# Fitting a minibinder to a helical face of a cAMP-binding regulator

A surface that mixes oily side chains with hydroxyls and charges poses a chemical problem: a binder must cover the nonpolar parts without stranding the polar groups it takes away from water. Here that surface was a largely helical face of a cAMP-binding domain transcriptional regulator from Bacteroidota, and the binder had 91 residues. All structures and effects described here came from computational prediction, and none was measured.

Target sequence: MQKHNLTACPLFMRLNAEVIDELIENTIVEKKIYSKGDLIVKQGSSIDYLYLLVDGKVSTEMITSEGNIINIDILEAVVPLAIAFTYAAMPRFPVAVVAMQPTEIYLLSKEKFLRQMMNNEVLFRNFLRITTSFTVFLSAKVAMLSTKSLKSKVALYILNNTTQQQPHFTPKHNQTQLAEYLGVQRPSLARTLGELISDGAIVTQNRKITVLDRRYLEKLVF

Starting binder: MEDYYEQVKEILKESGFDTNNIFLVNLIAHYLATLSLVFGDITDNEIKDVVNFTVEKYKPYGGNMSIKELEEFAQDVQEELLEIFRERKKR

Modelled complex:
Amino acid sequence: MQKHNLTACPLFMRLNAEVIDELIENTIVEKKIYSKGDLIVKQGSSIDYLYLLVDGKVSTEMITSEGNIINIDILEAVVPLAIAFTYAAMPRFPVAVVAMQPTEIYLLSKEKFLRQMMNNEVLFRNFLRITTSFTVFLSAKVAMLSTKSLKSKVALYILNNTTQQQPHFTPKHNQTQLAEYLGVQRPSLARTLGELISDGAIVTQNRKITVLDRRYLEKLVF
Amino acid sequence: MEDYYEQVKEILKESGFDTNNIFLVNLIAHYLATLSLVFGDITDNEIKDVVNFTVEKYKPYGGNMSIKELEEFAQDVQEELLEIFRERKKR
Repeated sequence: MQKHNLTACPLFMRLNAEVIDELIENTIVEKKIYSKGDLIVKQGSSIDYLYLLVDGKVSTEMITSEGNIINIDILEAVVPLAIAFTYAAMPRFPVAVVAMQPTEIYLLSKEKFLRQMMNNEVLFRNFLRITTSFTVFLSAKVAMLSTKSLKSKVALYILNNTTQQQPHFTPKHNQTQLAEYLGVQRPSLARTLGELISDGAIVTQNRKITVLDRRYLEKLVF
Repeated sequence: MEDYYEQVKEILKESGFDTNNIFLVNLIAHYLATLSLVFGDITDNEIKDVVNFTVEKYKPYGGNMSIKELEEFAQDVQEELLEIFRERKKR
């Protein structure tokens, strides 16, 4: 009997504990233990195993080109990590995964787990359900962000040029050049800056942009 | 596992359907990729069948679905496609 209750994992829904134990025994490669703050996986690294969070809590984070950390989600055991990407043609972690507390991860063989899915309809259906739900979520979010993408781009640009200690800067480009840089029409850029001012997130003075509410801008980026 | 995204866009374009529907293109590509992973042997005709089946199921909604409705739609179509592919695998 395993110390961890794996039956709560969406991947194992409607499987009994005996089947889950056998599946784990036949597929497990390694058990890893992490302390709070440990980097479990680096953004962009290869997904060489099926990662199963069996105990603890992790944050998923994206690191921007300027070194800023954006928290994407918080995951609690028991869940697979990046399951929708695990069997992709180029299986890469889209985010970094960081332990928020003492955390245990099982590394399962991708090949052996795939063979389990080929021989277990319930497991295969669970995999499809989870990955389909992720695909719907991501695609719907991208579609919804198409009307908000300029606001997110402008927010990220401002965040990249400011810090909490220096919450202001003057863009080197005028608004026409900045619109071209961001790949948008100038009237759309002007409207978006006006919206950020109206929201109380920034103020502008002689082309100088000052951040009034940095957390508001951060929420727009993810 | 194969990436079906461009093939799906091409088939949708040939059918006169709006290829700018990011949801539909990604969903169909996802179905093909995951079914190929376990069943293998996804023929060109099967690709077209999956595209056409999903599009015909999608048309009545016209894209006016909440995220919850989109998820329910996607899961329903997935179950139907799974049954179709299981029948073909029976020899």

The binder approached mainly through helices 2 and 4. The site ran from a hydrophobic patch around target F124 and L128, bordered by charged E121 and R125, past T132 and S133 to V136 and A140. Each design was made from the running best and compared with it.

## The polar contacts of helix 4

The first design changed R to K at position 86, and predicted binding was stronger. In helix 4, the arginine had rested against target E121 and formed a salt bridge with it. Lysine kept the bridge but lay near the like charge of target R125, so the contacts offered no clear reason for the gain. K86 was carried forward.

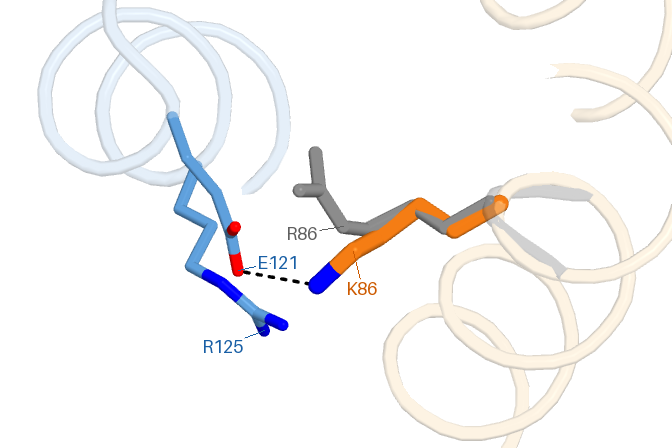
R to K at position 86 near target E121 and R125, with the old side chain gray, the new one orange and target residues blue. These views use one predicted model apiece and draw its polar contacts as dashes; a bond that most other predictions lack is treated as absent in the text.

Substituting E to K at position 71 ranked worse. The glutamate, also in helix 4, had hydrogen-bonded to target S133. Lysine lay against target V136 and F137 instead, and binder Q75 lost its own bond to S133. Placing a positive charge beside nonpolar residues may have added to the cost. E71 stayed.

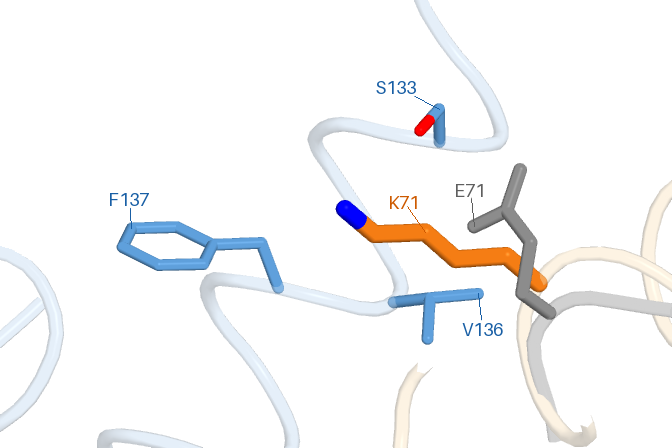
E to K at position 71, with target S133, V136 and F137.

The next design combined M to W at position 1, N to Q at position 64 and E to H at position 71. It underperformed badly in silico and was discarded. Binder M1 had touched target Y87 and made backbone hydrogen bonds with Y87 and A89, whereas tryptophan found no lasting contact. H71 met target S133 and V136 without a hydrogen bond, and loop position 64 remained peripheral. Either loss could have mattered.

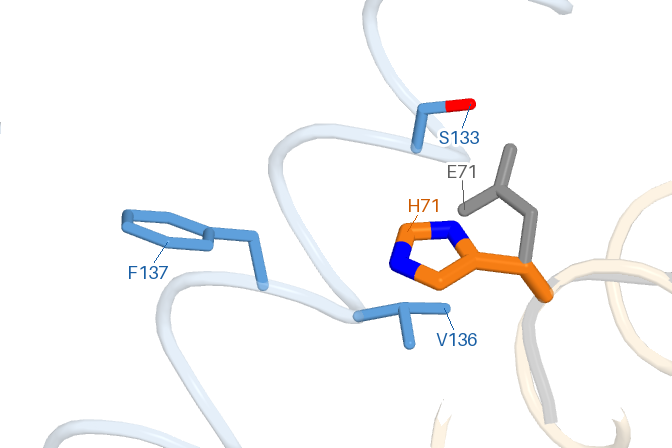
E to H at position 71, with target S133, V136 and F137.

## Helix 2 and the flanking loops

With N to L at position 26, L to E at position 37 and L to Q at position 70, the predicted effect was strongly negative. Binder L37 had nestled among target Y87, L114 and F127, and glutamate made no stable contact, as might be expected of a charge offered to an oily pocket. L26 could not keep the asparagine's hydrogen bond to target S139, while position 70 still only grazed target V136. Blame could not be divided, and all three were dropped.

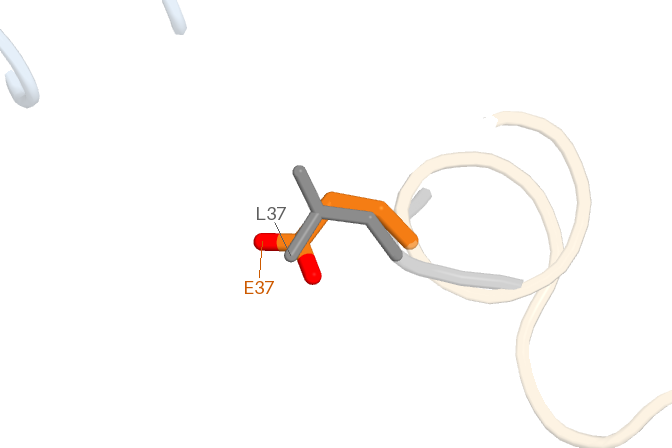
L to E at position 37, with no target residue near enough to draw.

A design with F to L at position 23, L to M at position 35 and M to V at position 65 outperformed the running best in silico. L23 covered target V136 and S139 as phenylalanine had, and V65 brushed target N160. M35 reached target F124 and L128, where leucine had made no consistent contact. That extra nonpolar coverage was a plausible cause, though it was not tested alone. All three substitutions were carried forward.

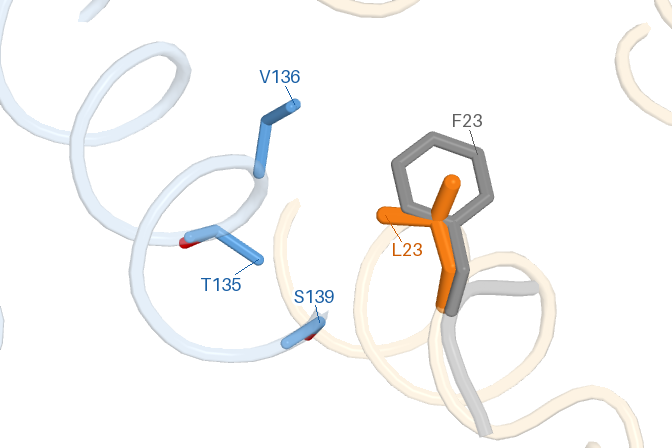
F to L at position 23, with target T135, V136 and S139.

Predicted binding was much weaker after M to Y at position 1, A to Y at position 74 and K to N at position 86. The complex could not be modelled reliably, so the new contacts were unknown. The substitutions replaced the methionine lying against target Y87 and A88, put a ring where alanine had skimmed T132 and V136, and removed the charge that paired with E121. None was kept.

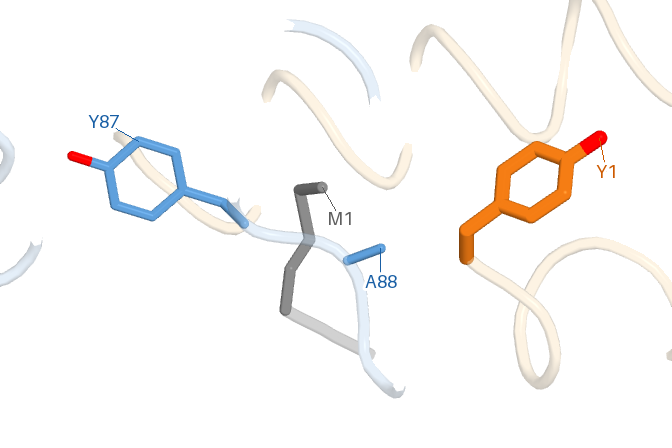
M to Y at position 1, with target Y87 and A88.

## The center of the site

Changing Q to F at position 75 left the ranking essentially unchanged. This helix 4 glutamine had hydrogen-bonded to target S133 and the backbone of R129. Phenylalanine lay across R129, T132 and S133, perhaps making up in surface contact for the bonds it could not form. Q75 was retained.

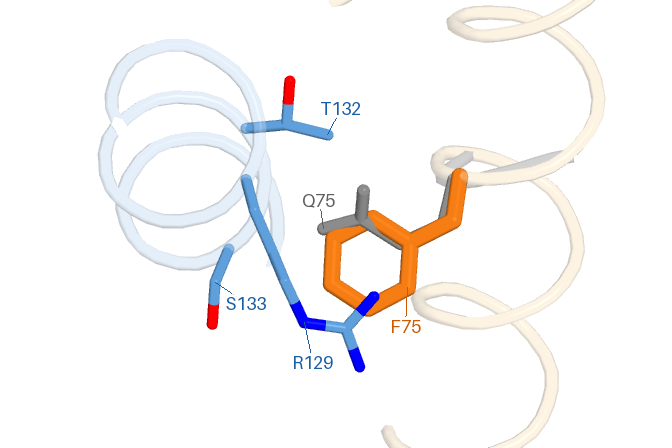
Q to F at position 75, with target R129, T132 and S133.

For H to F at position 30, the predicted effect was large and negative. From helix 2, histidine had fitted among target T131, T132 and T135, with hydrogen bonding to T132 that included its backbone. With phenylalanine, no dependable binding arrangement emerged. The rings are similar in size, but only histidine has nitrogens to satisfy buried polar groups, which suggested that its hydrogen bonding mattered. H30 stayed.

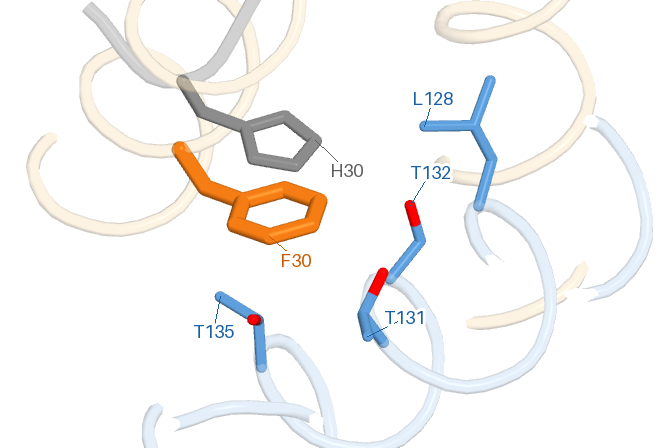
H to F at position 30, with target L128, T131, T132 and T135.

Together, M to F at position 35, Q to E at position 75 and Q to K at position 78 ranked far worse and were set aside. F35 still met target F124 and L128, but E75 lost the glutamine's contacts. K78 gave up a hydrogen bond to target T132 and brought positive charge near R125. Repulsion and lost polar contacts may both have contributed, though no substitution was isolated.

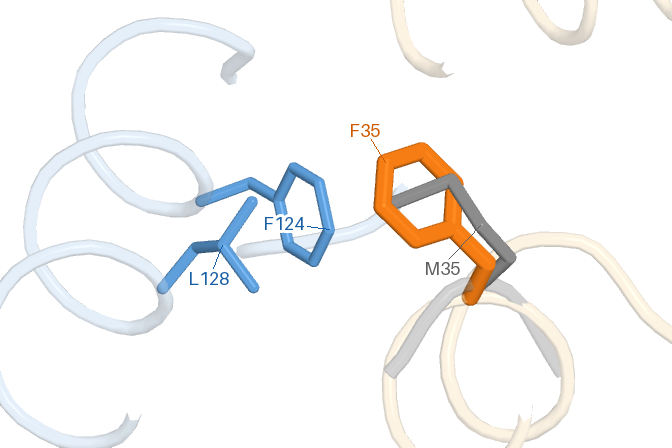
M to F at position 35, with target F124 and L128.

The predicted effect was about neutral for N to E at position 52, E to V at position 71 and Q to M at position 78. Position 52, in helix 3, stayed off the interface. V71 and M78 traded hydrogen bonds to target S133 and T132 for nonpolar contact, valine reaching V136 and F137 and methionine lying along L128 and R129. Binder E79 also gained a salt bridge with target R129. The old hydrogen bonds thus seemed replaceable in this combination, but the running best stood.

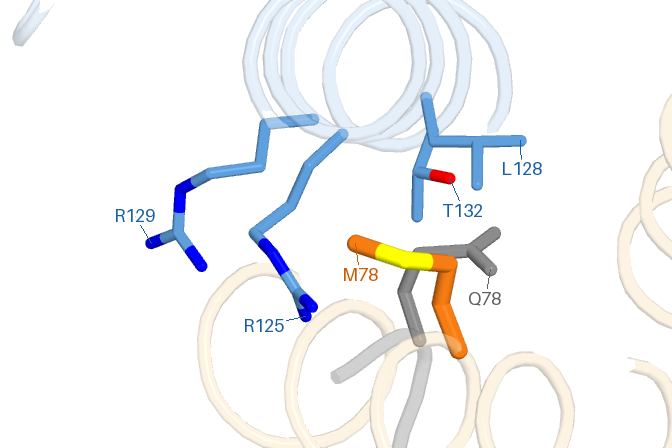
Q to M at position 78, with target R125, L128, R129 and T132.

## The hydrophobic patch and the outer edges

A design carrying L to M at position 37, I to V at position 67 and A to L at position 74 fell far behind in silico and was not kept. Its placement was too uncertain to read contacts from. L37 had occupied the pocket by target Y87, L114 and F127, and I67 had touched A140 and N160. All three replacements were nonpolar, so shape was the likelier problem, possibly crowding at position 74 beside target T132 and V136.

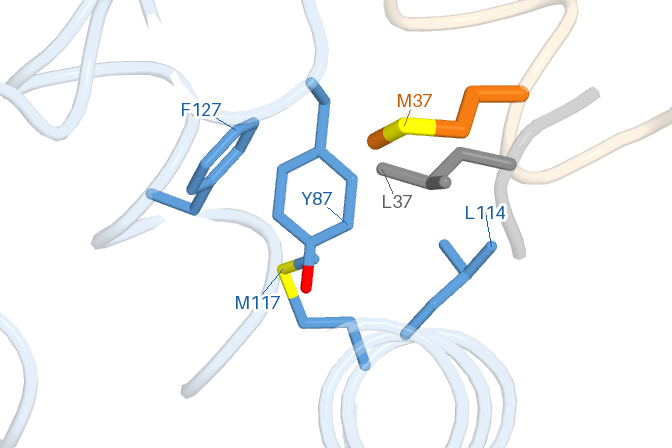
L to M at position 37, with target Y87, L114, M117 and F127.

Substituting M to I at position 1, N to L at position 26 and S to W at position 66 made predicted binding much weaker. The binder shifted on the target. I1 lost the contacts with target Y87, A88 and A89, and L26 lacked the hydrogen bond to S139. W66 failed to engage the edge near target N160, T162 and T163 that serine had grazed. The cause could not be narrowed further, and the design was dropped.

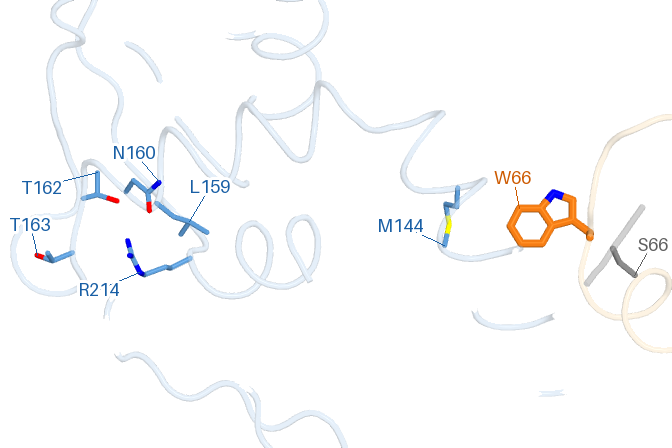
S to W at position 66, with nearby target residues including N160, T162 and T163.

On its own, M to Y at position 35 underperformed in silico. Tyrosine kept the contact with target L128 but lost F124, and binder M1 lost its backbone bonds to target Y87 and A89. A rigid, hydroxyl-tipped ring may have suited this oily patch less well than flexible methionine, which was retained.

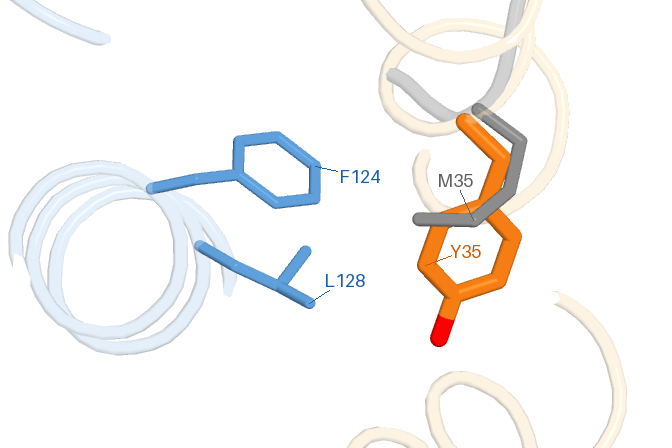
M to Y at position 35, with target F124 and L128.

The combination of H to T at position 30, I to W at position 67 and E to D at position 69 ranked worse and was discarded. T30 hydrogen-bonded to target T135 but no longer engaged T131 or T132. W67 kept target A140 and lost N160, while D69 lost a faint touch on T163. Thinner coverage of the threonines was one possible explanation.

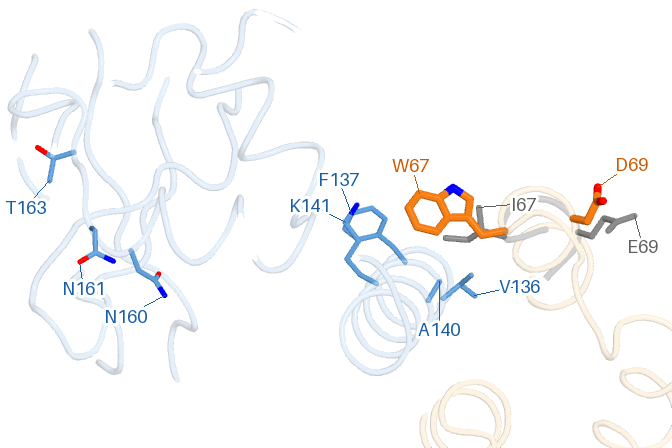
I to W at position 67 and E to D at position 69, with target residues including A140, N160 and T163.

Predicted binding hardly changed with I to G at position 22. In this background, neither residue held a persistent target contact from helix 2. Binder M35 lost target F124 and binder I67 lost target N160 without evident cost, which cautioned against leaning heavily on those contacts. I22 remained.

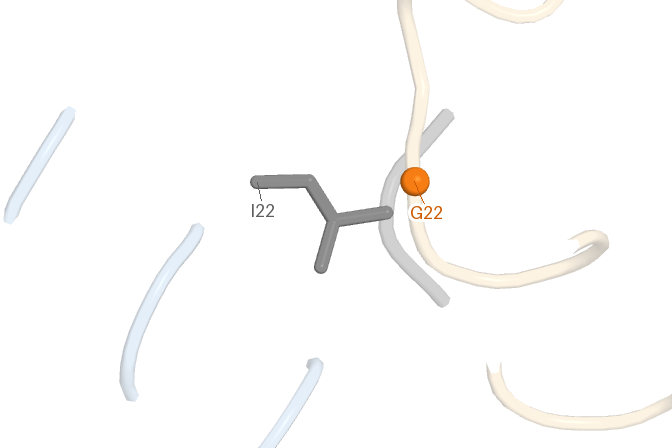
I to G at position 22, with no target residue near enough to draw.

With N to Q at position 26, F to R at position 39 and E to G at position 71, the design ranked far worse, and none was adopted. No trustworthy complex was predicted. N26 and E71 had hydrogen-bonded to target S139 and S133, and F39 had brushed target F124. A longer amide, a charge beside the hydrophobic patch and a helix-weakening glycine were all possible causes.

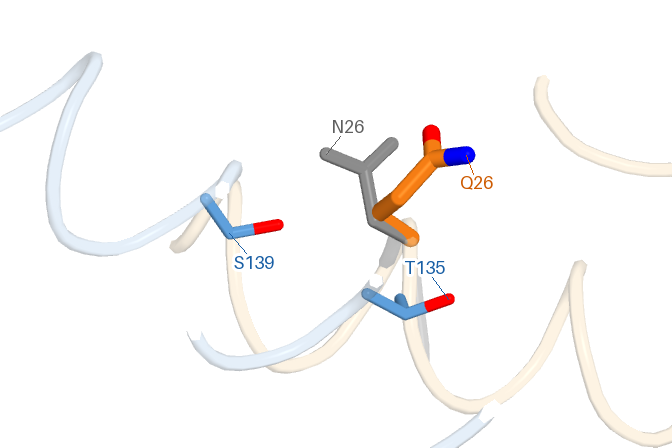
N to Q at position 26, with target T135 and S139.

## What the site asks of a binder

The best design overall carried F to L at position 23, L to M at position 35, M to V at position 65 and R to K at position 86. It ranked far better than the start, and its interface was predicted with confidence.

Final binder: MEDYYEQVKEILKESGFDTNNILLVNLIAHYLATMSLVFGDITDNEIKDVVNFTVEKYKPYGGNVSIKELEEFAQDVQEELLEIFKERKKR

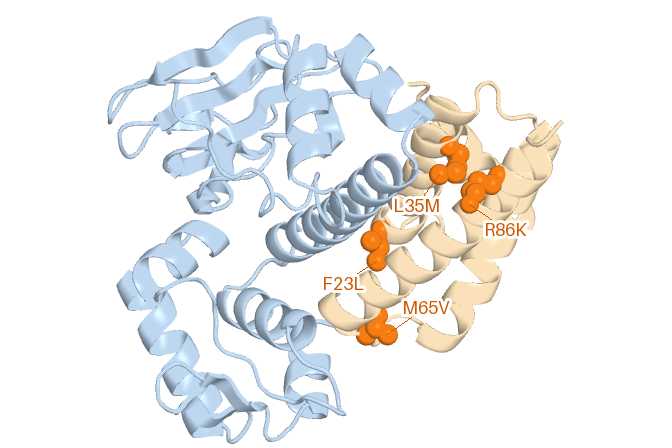
The final complex, with the target pale blue, the binder pale orange and side chains that differ from the start as orange spheres.

The predictions favored nonpolar coverage of the patch around target F124, F127 and L128, supplied by binder M35, L37, V38 and L82, with L23 over target V136. At the target's threonines they favored a hydrogen-bonding ring, binder H30, which had the clearest support from a single substitution. At the charged border they preferred lysine to arginine at position 86, opposite target E121. Binder M1 and N26 appeared worth keeping, although they were only replaced in combinations.

Positions 71, 75 and 78 could take polar or suitably shaped nonpolar side chains, with 71 and 78 shown to do so only together. The predictions argued against phenylalanine at 30, tyrosine at 35 and lysine at 71 and, less directly, against charge at 37, positive charge at 78 and bulk at 74.